Target, a DUF2750 domain-containing protein from Bacteroidota: MLTSKQIDEILAKTPLKRYKYFMRTAVKEEQIWSLSNDEGWLLLDLASNQDKSAFAVFPHEEFAEIFHRQVGYEGFSAVPLDLYEFIEWLDGLEAEHIEVAVFPTPDLQSVVVRAAHLKDDFQAEFDKDKDENED

Starting nanobody, numbered sequentially rather than by an antibody scheme: QVQLVESGGGLVQAGGSLRLSCAASGFTGGIIAMAWYRQAPGKEREWVAAILVQNGKTKYADSVKGRFTISRDNAKNTVYLQMNSLKPEDTAVYYCYVLSRGQYWGQGTQVTVSA

The predicted pose of the binder on its target:
């Protein structure tokens, strides 16, 4: 459970630092968080006029809860996703032209990547982790 | 148990219209997108159209833009594909697809467009 000080420090990170924090945390915990309501999963319009939507993901429950409450997405709740299940979703997200907003903050700042790129980045993170464990 | 039930396929003359339906049930988590794919004999399955559940945005393959319209029943997890100005090239098995906590496929419905 994160303290209020830890939450503030992590939220103050740049989007790129939050991306790296998300990647490390997701692999370590084998879990990610997103937001869902009765109808479906939260999608953000952080992209340009290209009419693309992004699936929002967070490293911890606390950040998903802070995000939806402060932005004003009523009726959403944080939902945990198994990391390996989520990685399988990335193929579907890519196929449906849905990007991923990684660890957005309430001011709507986020690294936004193609699902295929995020999957490649997870593979690279796994290869790094595997090499360390073999040593 | 997840079920995807397609209907509305059939034989139609070129220039005609068909409306496909897909009723989705049994999902334990939220749905991200509902889509239609198609597969002609001897070809790979191809993406046709999708609708995003949360915001209602639609996307189309270039080959069907302006002719096909995807829509969803807001009260139910039912997705439709209105196919207008049909061409013989649209002949294929059409598959309903749902992206949720996984990828889910219907059994397919045949659409045949005669010259």

The site spanned a target loop running from N37 to D45, strand residues S53 and F55, and a helical face bearing E85, W89, G92, L93 and E96, followed by H97 and I98. Binder I32 sat among target W41, F55, W89 and L93, while CDR2 lay near target L43 and CDR3 along the helix. All structures and binding outcomes here were computed, with no experimental measurement behind them.

## Design 1: I32L+A50P+G102W

Binder I32 (CDR1) occupied the hydrophobic patch, while A50 (CDR2) and G102 (CDR3) only grazed target E96 and W89, respectively. The design was predicted to bind far worse than the starting sequence. L32 additionally reached target L43 and I98, and W102 met target E85, but binder R101 lost its salt bridge to E85 and its packing against W89. Displacement of that arginine may have outweighed the gains.

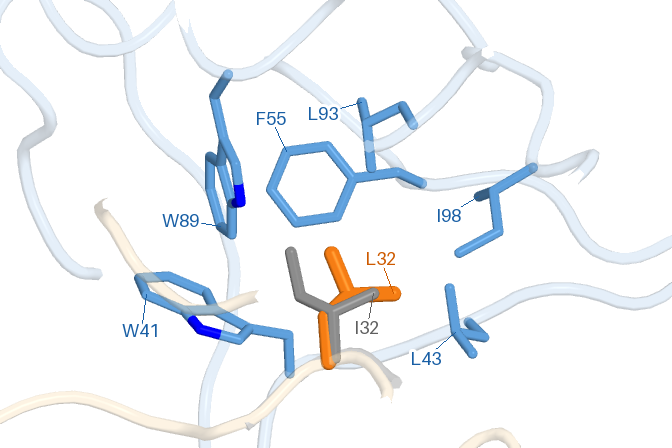
I32L with target W41, L43, F55, W89, L93 and I98; close-ups show old side chains in gray, new ones in orange and target residues in blue. Throughout, dashed lines are the polar contacts of just the one model drawn; the text counts only contacts that most of the models share.

## Design 2: A35N+G102W

Binder A35 (CDR1) lay at the fringe of target E96, as G102 did beside target W89. Predicted binding was far worse, and no reliable complex emerged. The tryptophan shared with design 1 was a suspect, although burying a polar asparagine could also have been costly.

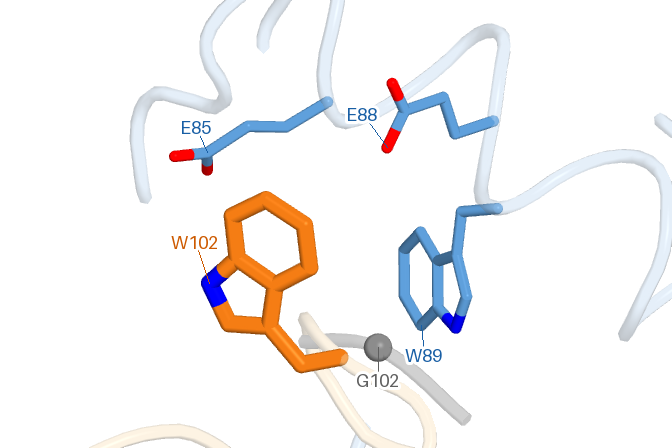
G102W with target E85, E88 and W89.

## Design 3: G29I+R101Y

Binder G29 (CDR1) had no stable contact; R101 (CDR3) paired with target E85, packed against W41 and W89, and hydrogen-bonded to the P80 backbone. This pair was predicted to bind worse. I29 reached target W41, and Y101 contacted target L81, E85 and W89 and the backbones of D82 and F86. These neutral contacts may not have repaid the lost salt bridge.

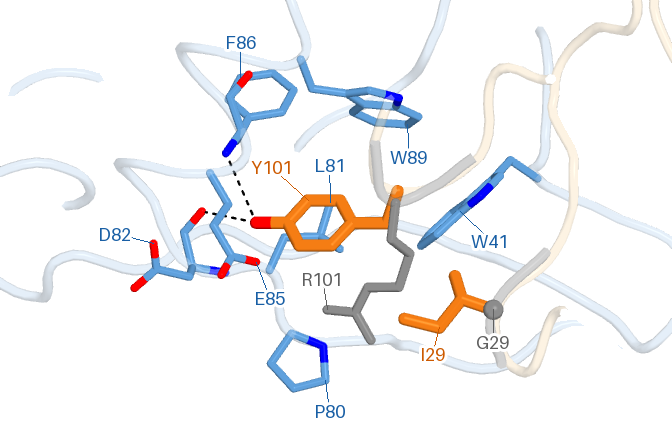
R101Y and G29I with target W41, D82, E85, F86 and W89.

## Design 4: Y97W+L99P+R101V

In CDR3, Y97 rested against target E96, L99 against G92 and L93, and R101 between W41, E85 and W89. The triple edit was predicted to bind far worse and yielded no dependable pose. Proline may have distorted the loop while valine removed its charge, but the effects were inseparable.

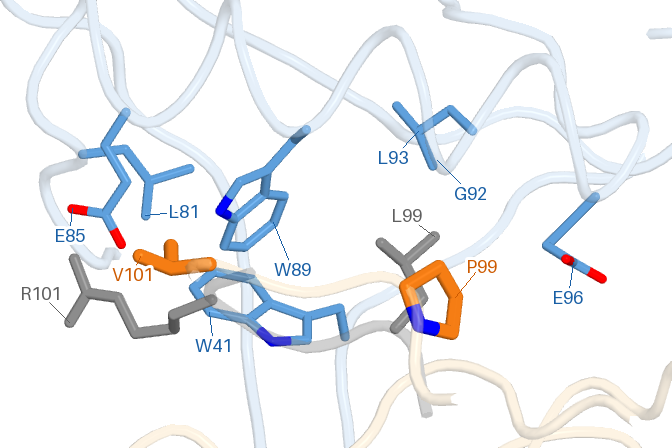
R101V and L99P laid onto the earlier design's pose, with target W41, E85, W89, G92 and L93.

## Design 5: A33D

Binder A33 (CDR1) packed against target E96. With aspartate there, the nanobody was predicted to bind better, and this became the parent sequence. D33 remained against E96, where two negative charges would ordinarily repel. Binder K57 gained a hydrogen bond to the target Q50 backbone and binder L99 reached E96, while two other packing contacts disappeared. A small repositioning may have helped; the local chemistry did not explain the gain.

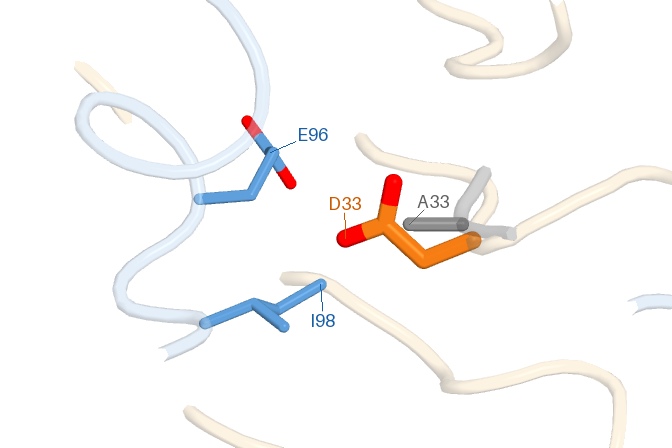
A33D with target E96 and I98.

## Design 6: D33E+L52Q+K57R

Binder D33 adjoined target E96; in CDR2, L52 covered target L43 and I98, and K57 paired with target D45. The model had this design binding far worse than the parent sequence. R57 kept the salt bridge, and Q52 exchanged target I98 for a hydrogen bond to S53, but binder W47 and K59 lost contacts with target H97. The longer E33, still beside E96, may have pushed that edge away.

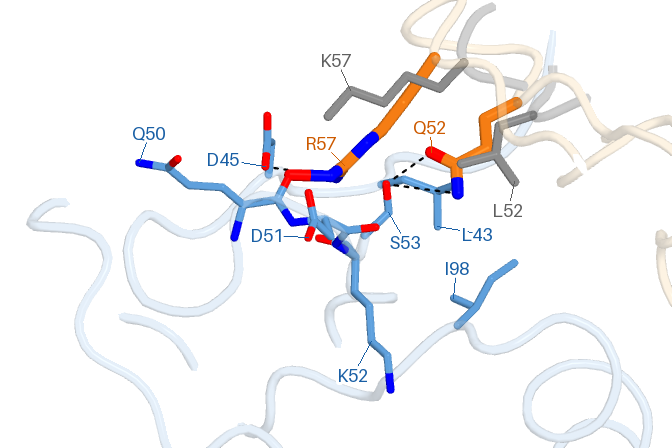
K57R and L52Q with target L43, D45, K52, S53 and I98.

## Design 7: G102I

Binder G102 made only marginal contact with target W89. This edit alone was predicted to make binding far worse. I102 found no lasting partner, suggesting that glycine mattered for the shape of CDR3, which could turn in ways a branched residue resists. That would also fit both G102W designs.

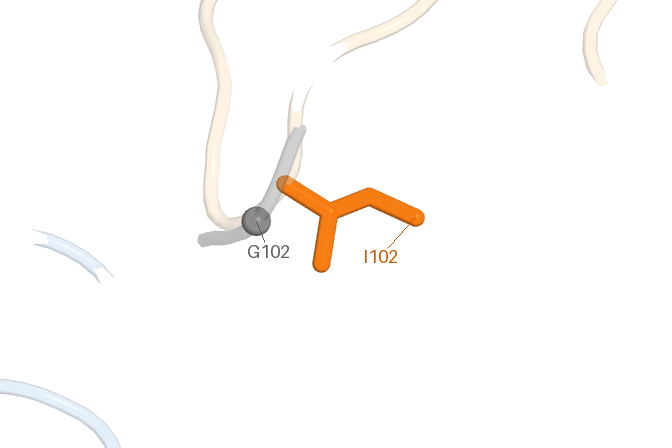
G102I, with no target residue close enough to be drawn.

## Design 8: Y97H

Binder Y97 leaned on target E96. Histidine was predicted to bind worse. The smaller ring still touched E96, yet binder R101 lost its salt bridge to target E85, so tyrosine may have helped hold CDR3 in position.

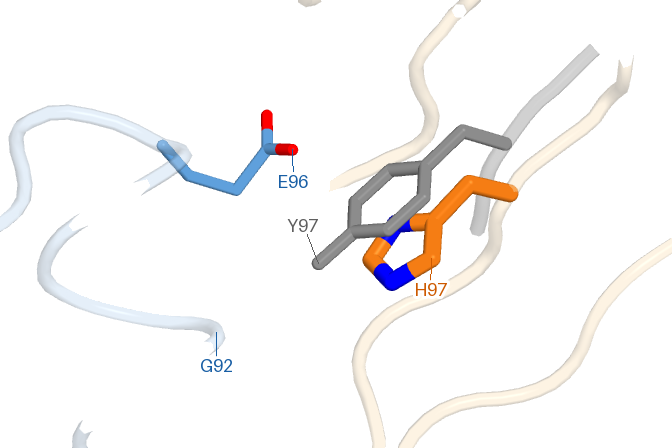
Y97H with target G92 and E96.

## Design 9: Q54N+Y97K+S100I

Binder Q54 (CDR2) contacted target F76, Y97 contacted target E96, and S100 (CDR3) brushed target W89. Together, the edits left predicted binding far worse. N54 hydrogen-bonded to the target W41 backbone, K97 formed a salt bridge with E96, and the I100 backbone bonded to W89. These apparently favorable contacts did not explain the result, though losing the tyrosine ring may again have mattered.

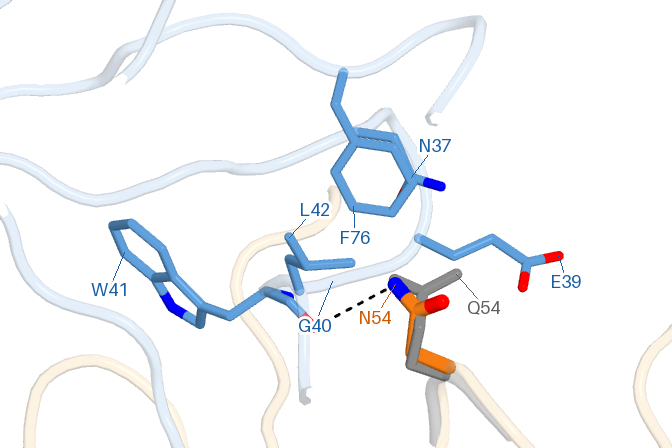
Q54N with target G40, W41 and F76.

## Design 10: L99Y+R101P

Binder L99 lay across target G92, L93 and E96, while R101 engaged target W41, E85 and W89. Far worse binding was predicted, with no trustworthy pose. Tyrosine may have been too bulky against the helix, and proline both removed the charge and constrained the backbone.

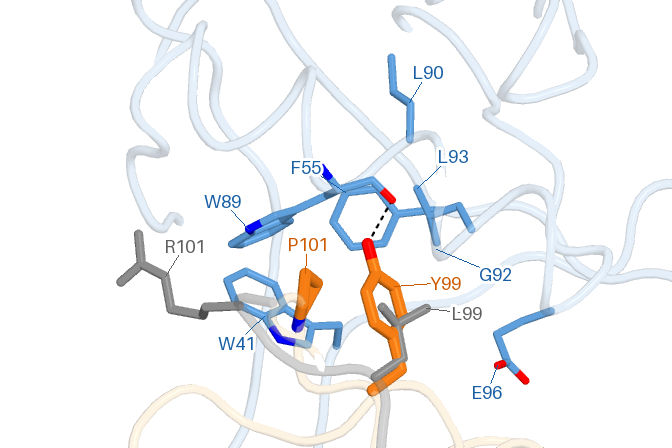
L99Y and R101P with target W41, W89, G92, L93 and E96.

## Design 11: D33R+R101P

Binder D33 sat beside target E96, and R101 paired with target E85. This design was predicted to bind far worse and could not be placed reliably. Arginine at 33 offered a charge complementary to E96, but the accompanying proline prevented any separate judgment of it.

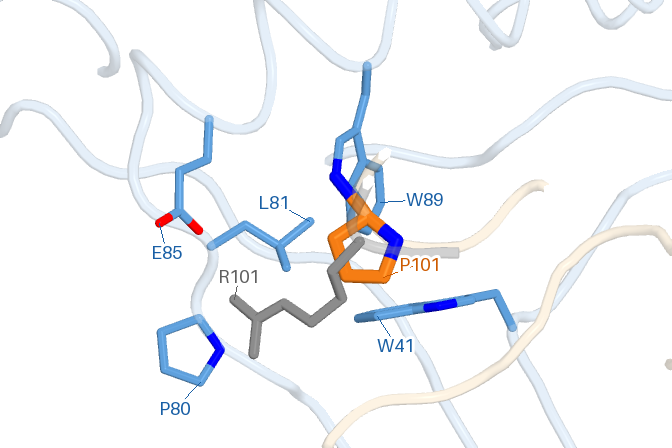
R101P with target W41, E85 and W89.

## Design 12: I31V+Q54T+K59Q

Binder I31 (CDR1) skimmed target E39 to W41, Q54 touched target F76, and K59 (CDR2) bonded to the backbones of target E96 and H97. The combination was predicted to bind better, and all three edits entered the parent sequence. V31 formed a backbone-to-backbone hydrogen bond with target W41. T54 packed against target G40, W41 and F76 and bonded to the W41 backbone, while Q59 switched to the target D51 backbone. A closer fit to the W41 loop probably helped, although similar bonds had not rescued design 9.

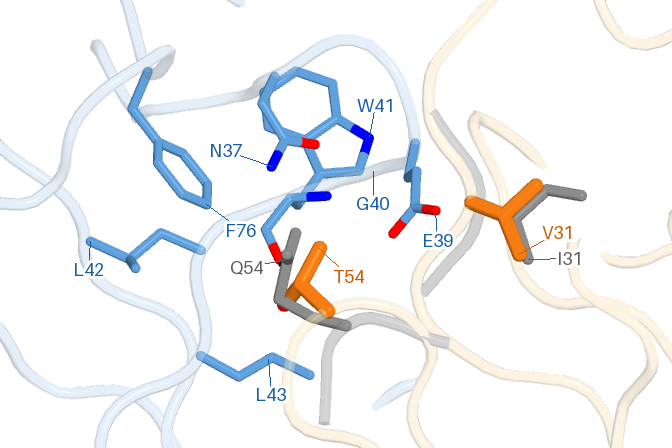
Q54T and I31V with target E39, G40, W41 and F76.

## Design 13: N55Y

Binder N55 (CDR2) hydrogen-bonded to target S53. With tyrosine, predicted binding was far worse than for the parent sequence. Y55 packed against target L43, but the S53 bond disappeared, as did the backbone bonds from binder V31 and R101 to target W41 and W89. The ring likely shifted the nanobody where a compact polar group had fitted.

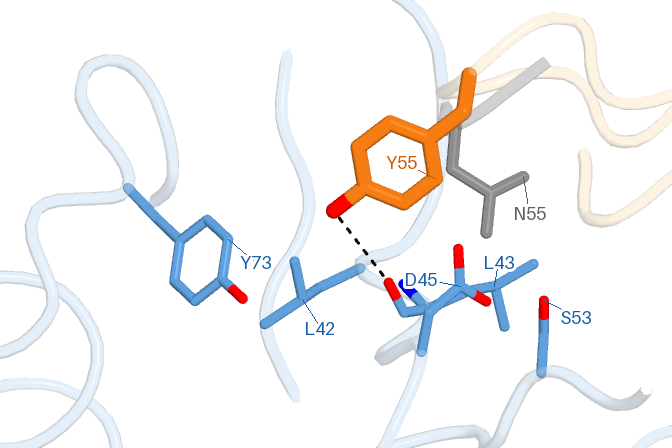
N55Y with target L43, D45 and S53.

## Design 14: V53Y

Binder V53 (CDR2) rested on target E39. The tyrosine variant was predicted to bind worse. Y53 touched the same residue and gained no partner, so the contacts offered no clear explanation.

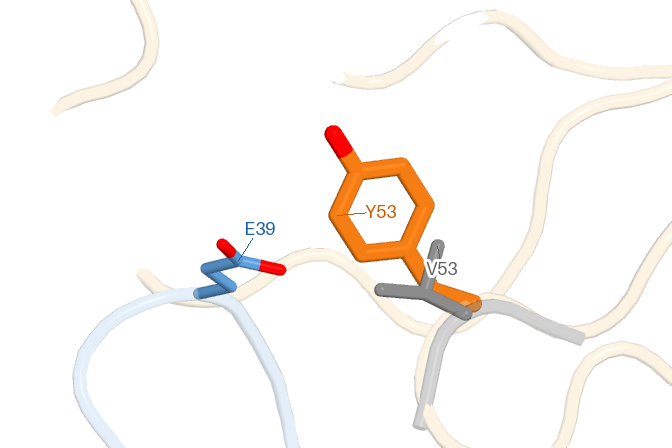
V53Y with target E39.

## Design 15: V53T+G102L

Binder V53 contacted target E39, and G102 lay just within reach of target W89. Worse binding was predicted for the pair. T53 retained E39 and L102 made no persistent contact, while binder L52 and K57 lost target I98 and Q50, respectively. Replacing the glycine was a plausible cause, though the penalty was smaller than with G102I.

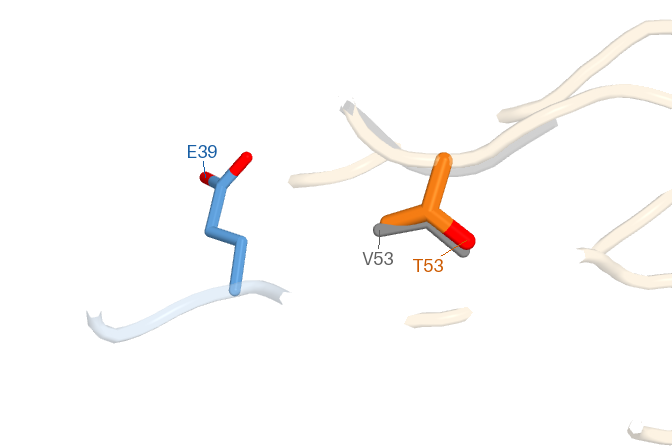
V53T with target E39.

## Design 16: A50F+T54S+Y97M

Binder A50 grazed target E96, Y97 packed against it, and T54 nestled against the target W41 loop. The design was predicted to bind far worse, without a credible pose. Phenylalanine may have crowded the interface, while the other edits removed a methyl group and a ring that had probably supported packing.

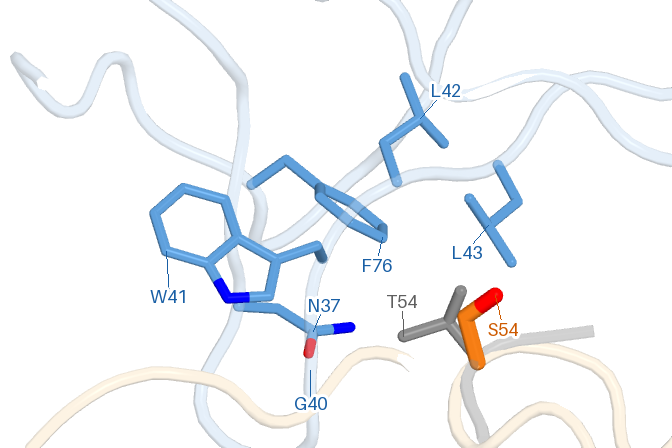
T54S with target G40, W41 and F76.

## Design 17: G29R+L52G

Binder G29 lacked a stable partner, and L52 packed against target L43 and I98. This design was predicted to bind better, and both edits were kept. R29 bonded to target W41 through its backbone, and G52 scarcely reached L43. Binder T54 gained a bond to the L43 backbone, and N55 packed against L43 and bonded to target D45, which lost its salt bridge with binder K57. Removing the leucine may have let CDR2 settle closer, but neither edit was tested alone.

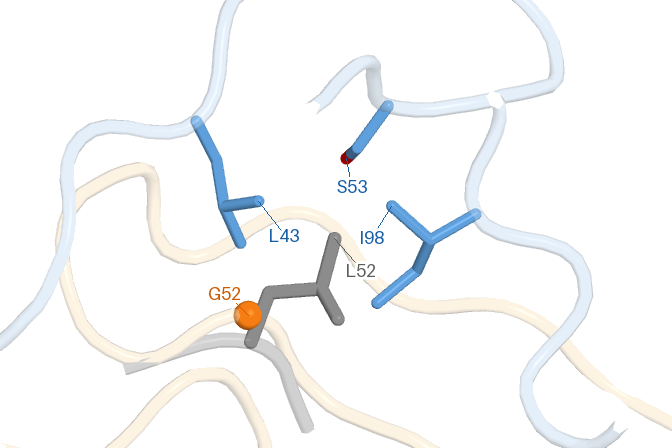
L52G with target L43, S53 and I98.

## Overall result

The best design carried G29R+I31V+A33D+L52G+Q54T+K59Q. It was predicted to bind far better than the starting nanobody, with a confidently modelled interface.

Final sequence: QVQLVESGGGLVQAGGSLRLSCAASGFTRGVIDMAWYRQAPGKEREWVAAIGVTNGKTQYADSVKGRFTISRDNAKNTVYLQMNSLKPEDTAVYYCYVLSRGQYWGQGTQVTVSA

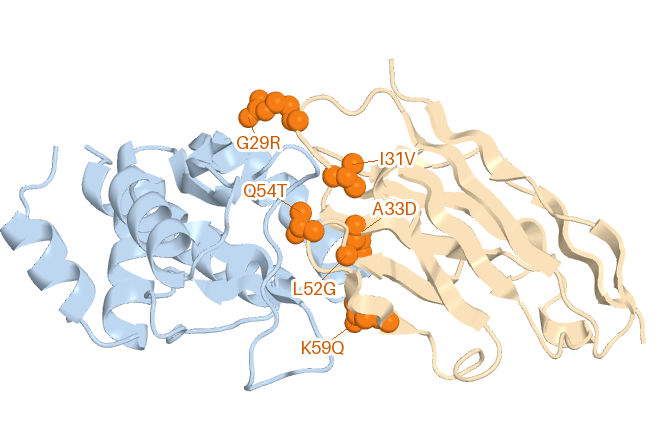
The final complex, with the target in pale blue, the binder in pale orange and side chains differing from the start as orange spheres.

The predictions favored a binder that gripped target W41 through the backbone of residues 29 to 31, with hydrophobic I32 against target W41, L43, F55, W89 and L93. In CDR2, they favored compact side chains: valine at 53, and polar T54 and N55 bonding to the target loop and S53. Glycine at 52 was favored in combination with G29R.

Along the target helix, the preferred binder residues were aromatic Y97 against E96, aliphatic L99 over G92 and L93, and positively charged R101 beside E85 and W89. Aspartate at binder 33 was favored despite the neighboring target E96. The predictions argued against replacing binder G102, Y97 or R101, placing tyrosine at 53 or 55, and introducing proline into CDR3, although the evidence on R101 and proline came only from combined edits.